Q: How does this antibody Fv sit on its target, a carrier domain-containing protein from Actinomycetes?

Target: MHAEDARAELRQQIFSLLTEVAGGVLENQTIEADTEFPETGMSSIEYLALIEKIETKLDVFIDLEENEDLTTVDKFCDYLLEQVPSA

Starting design: VH: EVQLVQSGAEVKKPGSSVKVSCKASGGILTNIEISWVRQAPGQGLEWMGAIGLESGTANYAQKFQGRVTITADESTSTAYMELSSLRSEDTAVYYCARQIFGKFALQYWGQGTLVTVSS VL: NFMLTQPHSVSESPGKTVTISCTRSSGSFSFAGVQWYQQRPGSAPTTVIYENNKRPSGVPDRFSGSIDSSSNSASLTISGLKTEDEADYYCQSADFSANDLVFGGGTKLTVL

Predicted starting complex, target first:
């Protein structure tokens, strides 16, 4: 699998989870992979829910102590691809 | 230095509404949420909801959904909490508190606003 | 939905150590973390511990926090107890399923 295909698939998975946790807040917005979550009206509680959804659905562990600036879809992709490289 | 200054005490009748203001100043005000927390006399702390100061988007604790409205004026860095259909059990000190997006510590607190609901 | 349970009151002598517990009824503290607030009579709360065990600037190092996963509880420990530590103490954590910042019921610390 090419690295670009793995990243695109991961981006799509994260967008899907984002919609699950904050769909109502984000309904009338175009959200890009580099859009900052707080600018969208997402709350800190919804961000917590996104973290949990990513961990459970993707079977990964996210260490926020060292990675506290995961505020965009692209930043999550960068983090996850480095911590759990695609096969 | 970060400060949160709230409007003064209010005395209200049952069935009316109250609107409390919270002006934030000092520090960097990006990625800020303002929470509202109340405390009835002799009781503990109870979270009511929060608003992103830049986005103006509020979220509410389920207990208060439908009775509380939280708004913000970004140009003045002021958040507002309005509680409607007041009852005597709404008598409490209402605090605003500041947090940074993605963090859950309420690091800075306003001085509190006493709202007394009596007939 | 979870609750945070604290003892109603604790007391200890100056110079001693006290521990205030905060037990979560379901789920884990994981990335939600635990915050601790001190509230003196007539005053707004102030943060003494955030993110389980971190101290804000200006909070003495005799304040410490910890998590015990086996009992699903958090603890605030105050060593070298001073009379100025006499206050109410609240733990807090986020509950994303209930869309809530949950507070414990509070603990009154008396310094005898």
């Amino acid at each position: 699998m090419h690295a670009e295909d793995a990243r695109a698939e991961l981006r799509q998975q994260i967008f899907s989870l984002l919609t699950e946790v904050a769909g109502g807040v984000l309904e009338n917005q175009t959200i890009e992979a580099d859009t900052e979550f707080p600018e969208t009206g997402m709350s800190s509680i919804e961000y917590l829910a996104l973290i949990e959804k990513i961990e459970t659905k993707l079977d990964v562990f996210i260490d926020l102590e060292e990675n506290e600036d995961l505020t965009t879809v692209d930043k999550f992709c960068d983090y996850l691809l480095e911590q759990v490289p695609s096969a | 230095e970060v400060q949160l200054v709230q409007s003064g005490a209010e005395v209200k009748k049952p069935g009316s509404s109250v609107k409390v203001s919270c002006k934030a100043s000092g520090g960097i005000l990006t990625n800020i949420e303002i929470s509202w927390v109340r405390q009835a006399p002799g009781q503990g702390l109870e979270w009511m909801g929060a608003i992103g100061l830049e986005s103006g988007t509020a979220n509410y604790a389920q207990k208060f959904q439908g009775r509380v409205t939280i708004t913000a004026d970004e140009s003045t860095s002021t958040a507002y909490m309005e509680l409607s259909s007041l009852r005597s059990e709404d008598t409490a000190v209402y605090y605003c508190a500041r947090q940074i997006f993605g963090k859950f510590a309420l690091q800075y607190w306003g001085q509190g606003t006493l709202v007394t609901v009596s007939s | 939905n979870f609750m945070l349970t604290q003892p109603h009151s604790v007391s200890e002598s100056p110079g001693k150590t006290v521990t205030i517990s905060c037990t979560r009824s379901s789920g884990s503290f994981s990335f939600a973390g635990v915050q601790w607030y001190q509230q003196r009579p007539g005053s707004a709360p102030t943060t003494v511990i955030y993110e389980n065990n971190k101290r804000p600037s200006g909070v003495p190092d005799r304040f410490s926090g910890s998590i015990d996963s086996s009992s699903n509880s958090a603890s605030l420990t105050i060593s070298g107890l001073k009379t100025e530590d006499e206050a109410d103490y609240y733990c807090q954590s986020a509950d994303f399923s209930a869309n809530d910042l949950v507070f414990g019921g509070g603990t009154k610390l008396t310094v005898l």

A: The structures and outcomes here are all computed predictions, with nothing measured at the bench. Numbering is sequential along each chain; binder residues are marked VH or VL, and unmarked ones are the target's.

VH F101 in CDR-H3 nestles among F37, P38, M42, S43, S44 and Y47, while VH E33 and the backbone of VH G102 hydrogen-bond to S44. VH F104, VL F31 and VL F96 cover a largely hydrophobic helix face around L48.

Q: What happens with VH I100E and VH F101Y, both in CDR-H3?

A: They bring a predicted gain, and this variant becomes the incumbent. The tyrosine keeps the phenylalanine's packing and adds a hydrogen bond to the M42 backbone, while VH 100 only grazes S44 before and after. Elsewhere, VL K54 gains a salt bridge to E65 and VH F104 loses some packing. The new hydroxyl is a plausible cause, but neither change is isolated.

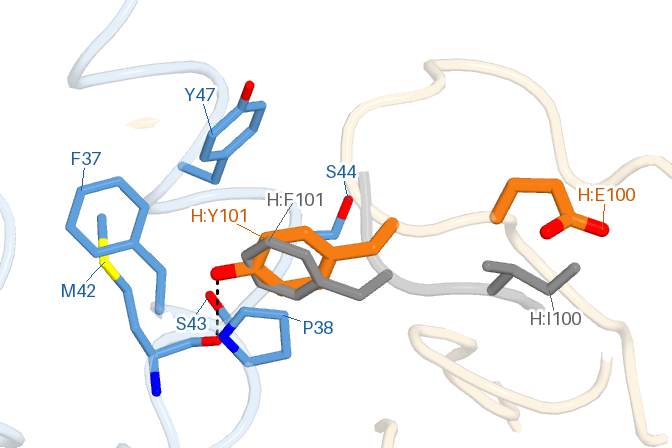
VH F101Y and VH I100E with F37, M42, S44 and Y47, showing old side chains in gray, new ones in orange and target residues in blue. Only one of the repeated predictions is pictured each time, with dashes for its possible hydrogen bonds; the discussion ignores those that don't recur across predictions.

Q: And VH Y101H?

A: That is a large predicted loss. The binder has no reliable placement, so there are no new contacts to read. Histidine may be too small and polar for the patch around F37 and Y47.

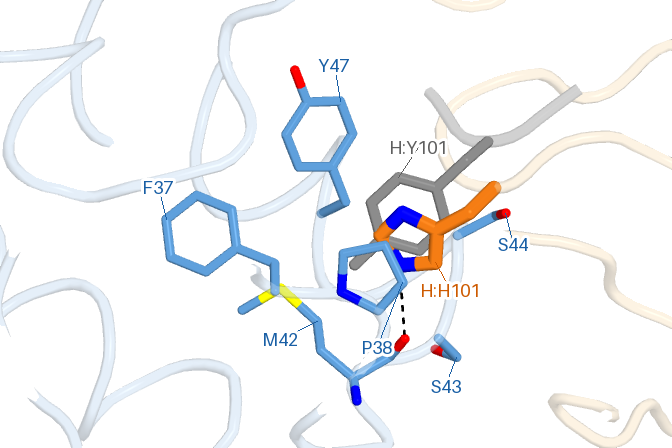
VH Y101H with F37, P38, M42 and Y47.

Q: How do VH T57V and VH G102H fare together?

A: The prediction hardly moves. Valine in CDR-H2 rests on G41 as threonine does. In CDR-H3, histidine trades glycine's backbone hydrogen bond to S44 for packing against Y47 and E68, and VH Q99 picks up S44, so the effects may cancel.

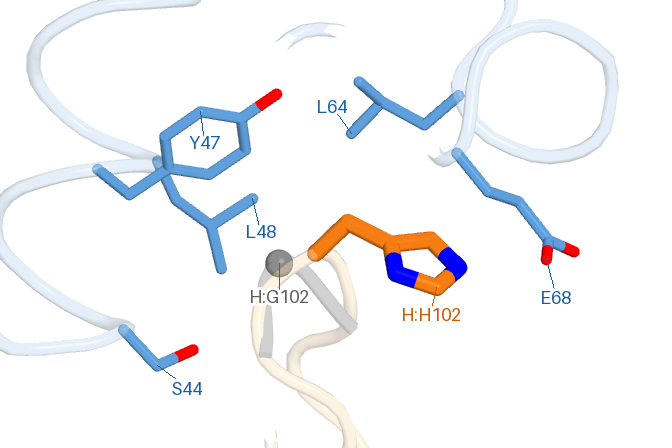
VH G102H with S44, Y47 and E68.

Q: What about VH E100H?

A: It is predicted to be neutral. Either side chain only brushes S44, which suggests that the negative charge here matters little.

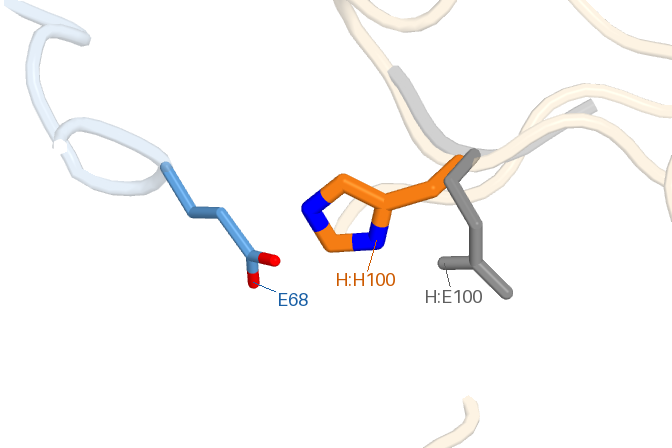
VH E100H with E68.

Q: What does VL F96L do in CDR-L3?

A: It gives a predicted loss. Phenylalanine spans I45, L48, A49 and E52, whereas leucine reaches only L48 and A49. The broad ring seems better suited to covering successive helix turns.

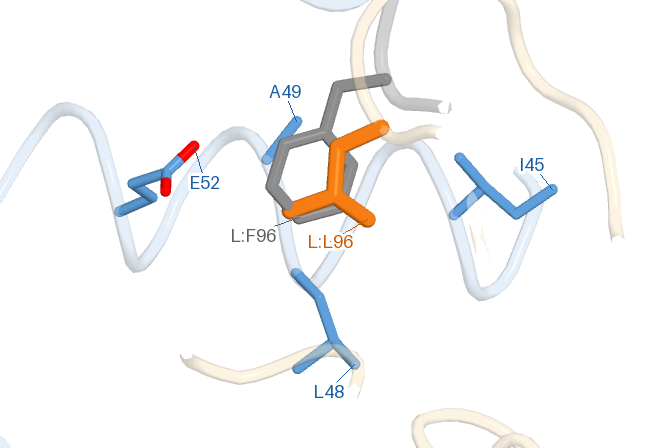
VL F96L with I45, L48, A49 and E52.

Q: And VH T57A?

A: No real difference is predicted. Alanine still lies against G41, so this contact apparently needs neither threonine's hydroxyl nor its branch.

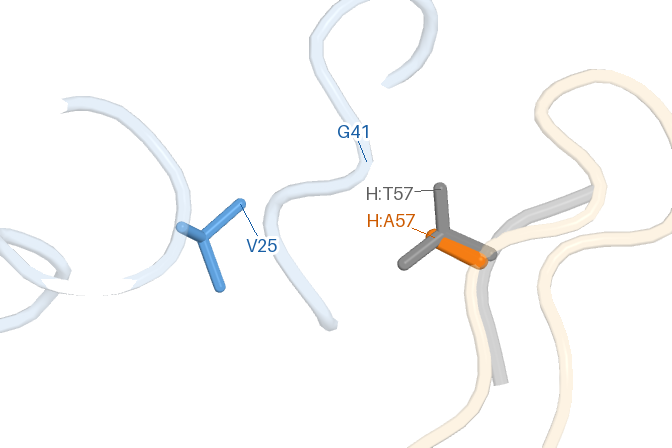
VH T57A with V25 and G41.

Q: How about VL N99W in CDR-L3?

A: A predicted loss follows. Asparagine hydrogen-bonds to S43 and leans on E46. Tryptophan touches V21, I45, E46 and A49 but gives up that bond, and the wider packing apparently fails to compensate.

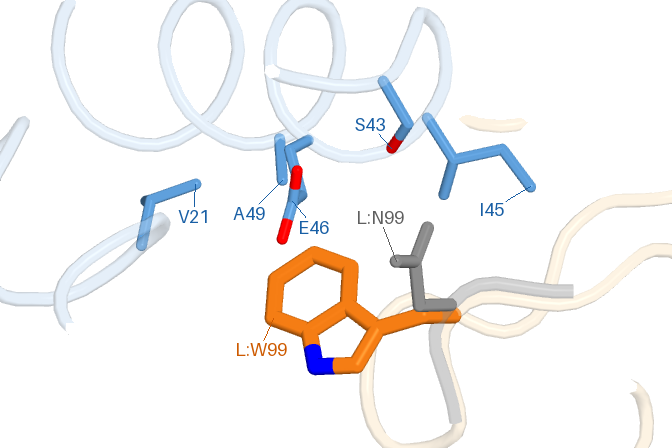
VL N99W with V21, S43, I45, E46 and A49.

Q: What comes of VH Y101M?

A: The variant shows a predicted loss. Methionine keeps P38 and Y47 but loses the other contacts, including the M42 backbone bond. A flexible hydrophobic chain seems a poor substitute for a hydroxyl-tipped ring.

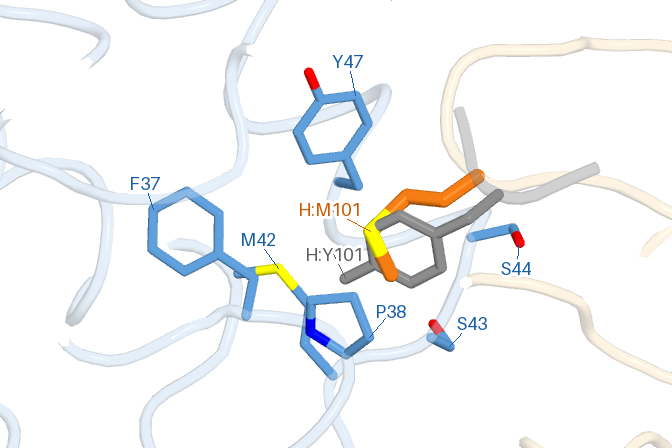
VH Y101M with F37, P38, M42 and Y47.

Q: And VH S55L with VH Y101L?

A: The predicted loss is large, and no trustworthy bound arrangement emerges. The CDR-H2 serine only skims P38, E39 and G41, so removing the tyrosine is the likelier cause, though either leucine could contribute.

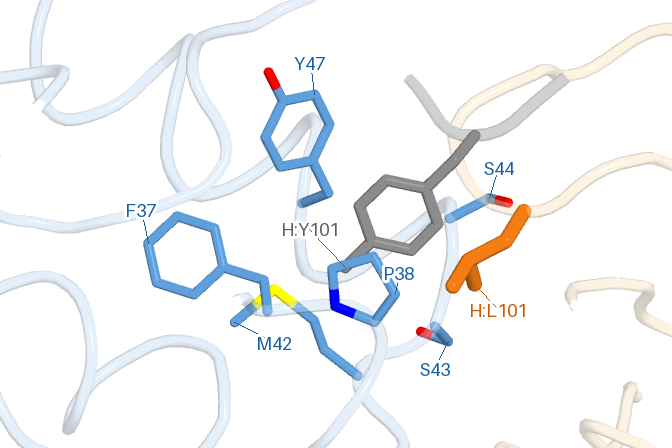
VH Y101L with F37, P38, M42 and Y47.

Q: What does VH S55A do?

A: It leaves the prediction level. Alanine stays at the fringe of P38, E39 and G41, like serine, so the hydroxyl looks dispensable.

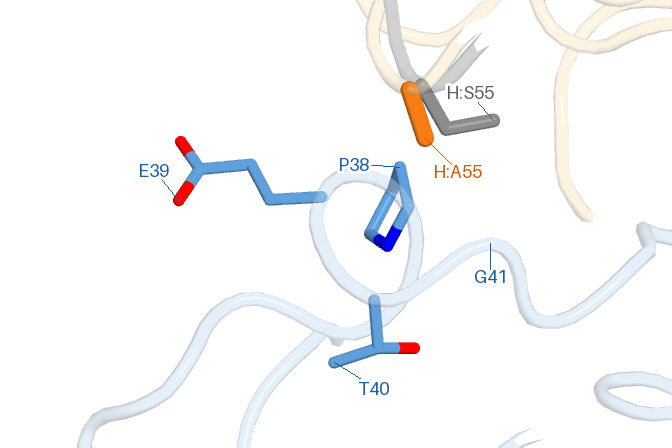
VH S55A with P38, E39 and G41.

Q: How does VL F31R with VL F96Y compare?

A: The pair comes out as a predicted loss. In CDR-L1, arginine keeps L48 and I51, drops E52 and L64, and adds F61 packing, a salt bridge to E55 and a hydrogen bond to the I62 backbone. The tyrosine hydrogen-bonds to E52 but leaves I45, and VL N99 lets go of S43 and E46. The new polar contacts may not repay what is lost, but the blame cannot be divided.

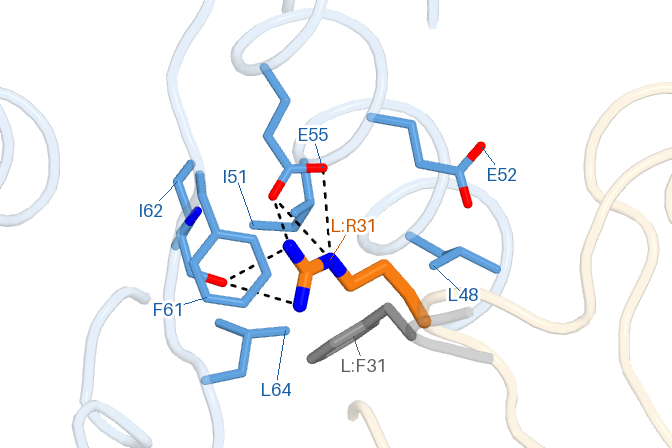
VL F31R with L48, I51, E55 and I62, the old binder overlaid on the new pose.

Q: What about VH S55Y with VL N99W?

A: Together they produce a large predicted loss. Tryptophan again sacrifices the S43 bond. The new tyrosine presses on P38 and E39, which serine hardly reaches, while VH N31 loses P38 and VH Y101 loses F37. Since tryptophan alone costs less, bulk at VH 55 may disturb its neighbours.

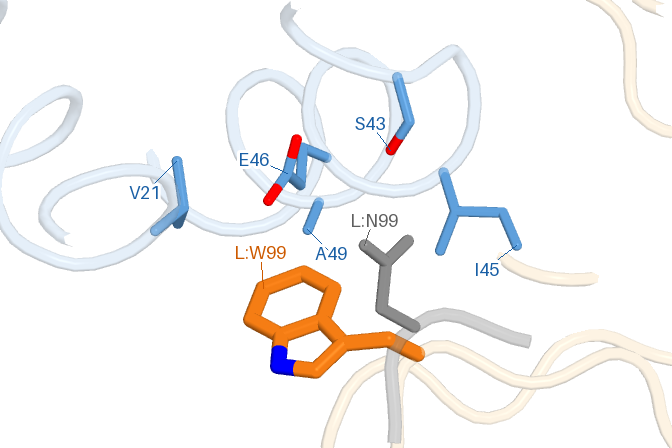
VL N99W with V21, S43, I45, E46 and A49.

Q: And VL N99H?

A: It is predicted to roughly match the incumbent, which stays. Histidine keeps the E46 packing and hydrogen-bonds to E46 instead of S43. Set beside tryptophan, this suggests the position suits a modest side chain that makes a polar contact.

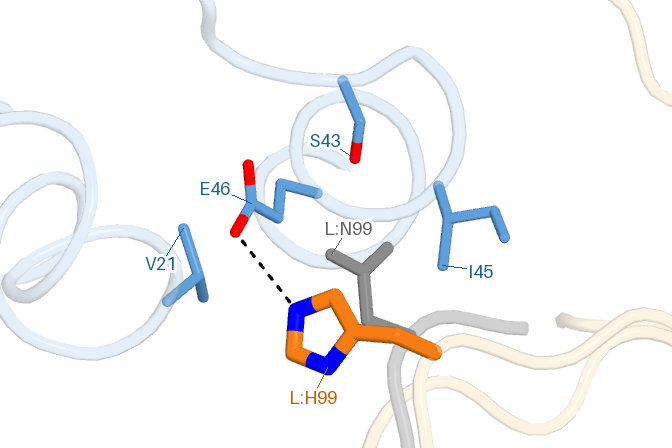
VL N99H with S43 and E46.

Q: What happens with VH Y101T?

A: A large loss is predicted, and the binding mode becomes uncertain. Threonine has a hydroxyl but is probably too short to reproduce tyrosine's packing or its bond to M42.

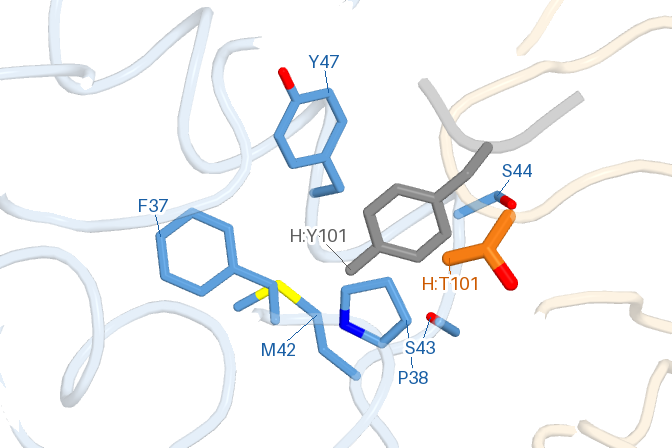
VH Y101T with F37, P38, M42 and Y47.

Q: How about VL D100A in CDR-L3?

A: This is a predicted gain, and the change joins the incumbent. Both residues make only glancing contact with I45, so the contacts do not explain it. Removing a negative charge near an acidic target might help.

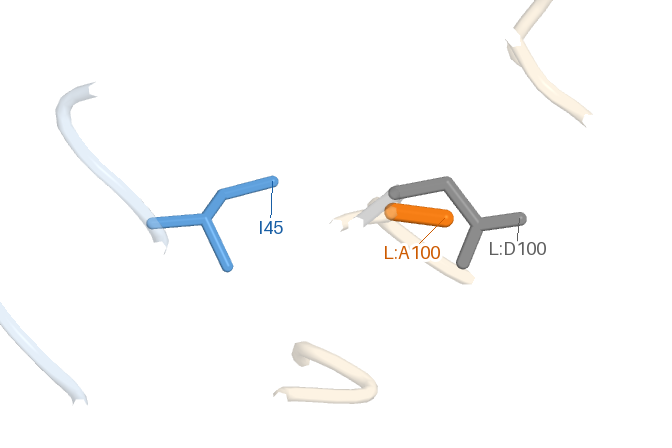
VL D100A with I45.

Q: What do VL Y50W and VL D95E do?

A: They amount to a predicted loss. The framework tyrosine hydrogen-bonds to E65 and the CDR-L3 aspartate grazes I45, but neither replacement holds a lasting contact. VH K103 also loses its L64 backbone bond and E68 packing, though it gains a bond to S44. Losing the E65 bond may matter, but it is not isolated.

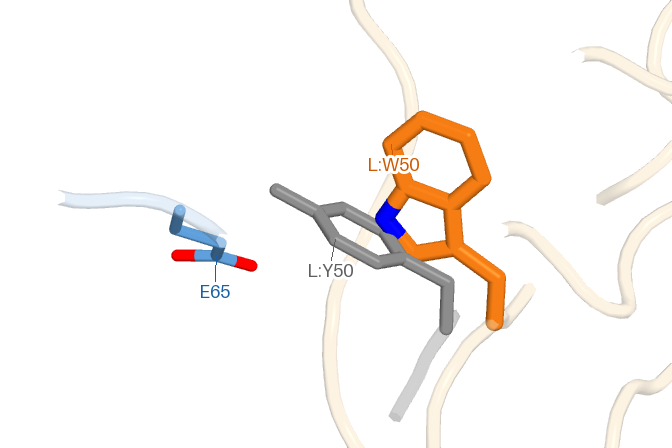
VL Y50W with E65.

Q: And VH F104L in CDR-H3?

A: A predicted gain makes this variant the incumbent. In the preceding incumbent the phenylalanine rests only on L48, while leucine meets both I45 and L48. Hydrogen bonds form from VH E33 to S44 and from VL S30 to E52, although VH Y101 and VH K103 shed some contacts. The smaller, branched side chain may let the helix seat better.

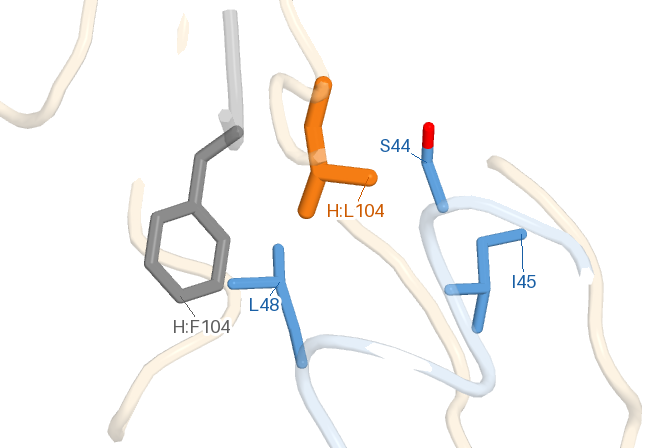
VH F104L with S44, I45 and L48.

Q: What does VH Y101T do in this background?

A: It registers a predicted loss. Threonine merely brushes P38 and S44, without the ring's packing or the M42 bond, which supports the idea that it lacks the reach.

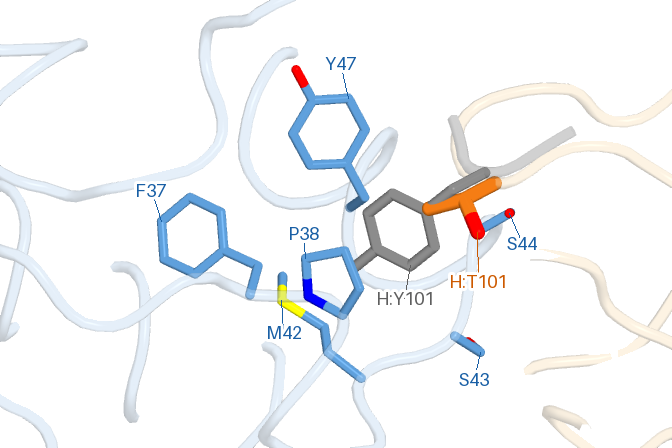
VH Y101T with P38, M42, S44 and Y47.

Q: Which design is best overall?

A: The incumbent carrying VH I100E, VH F101Y, VH F104L and VL D100A. It shows a large predicted gain over the start, and its interface is modelled with confidence.

Final design: VH: EVQLVQSGAEVKKPGSSVKVSCKASGGILTNIEISWVRQAPGQGLEWMGAIGLESGTANYAQKFQGRVTITADESTSTAYMELSSLRSEDTAVYYCARQEYGKLALQYWGQGTLVTVSS VL: NFMLTQPHSVSESPGKTVTISCTRSSGSFSFAGVQWYQQRPGSAPTTVIYENNKRPSGVPDRFSGSIDSSSNSASLTISGLKTEDEADYYCQSADFSANALVFGGGTKLTVL

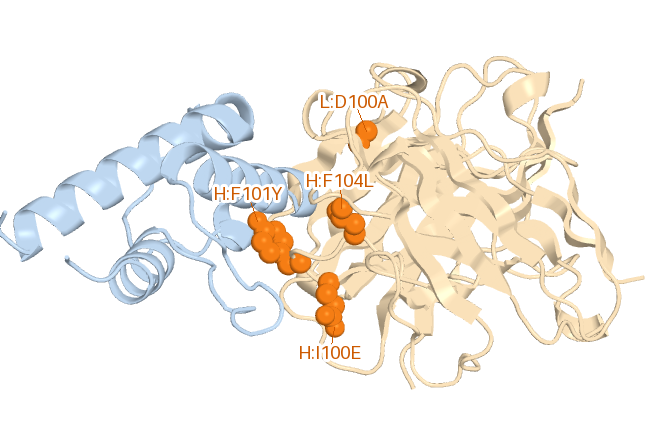
The whole final complex, with the target pale blue, the binder pale orange and side chains that differ from the start as orange spheres.

Q: What does this target want from a binder?

A: The predictions favor tyrosine at VH 101, packed among F37, P38 and Y47 and bonded to the M42 backbone. On the helix face around I45 and L48, they favor hydrophobic side chains matched to each spot: leucine at VH 104 but phenylalanine at VL 96. Polar contacts complete the site, with VH E33 and VH G102 holding S44, and asparagine or histidine at VL 99 meeting S43 or E46.

VH 57 and VH 100 look tolerant, VH 55 accepts serine or alanine, and alanine is favored over aspartate at VL 100. The predictions argue against smaller residues at VH 101 and tryptophan at VL 99. On the weaker evidence of paired changes, they also discourage bulk at VH 55 and replacing VL F31 or VL Y50.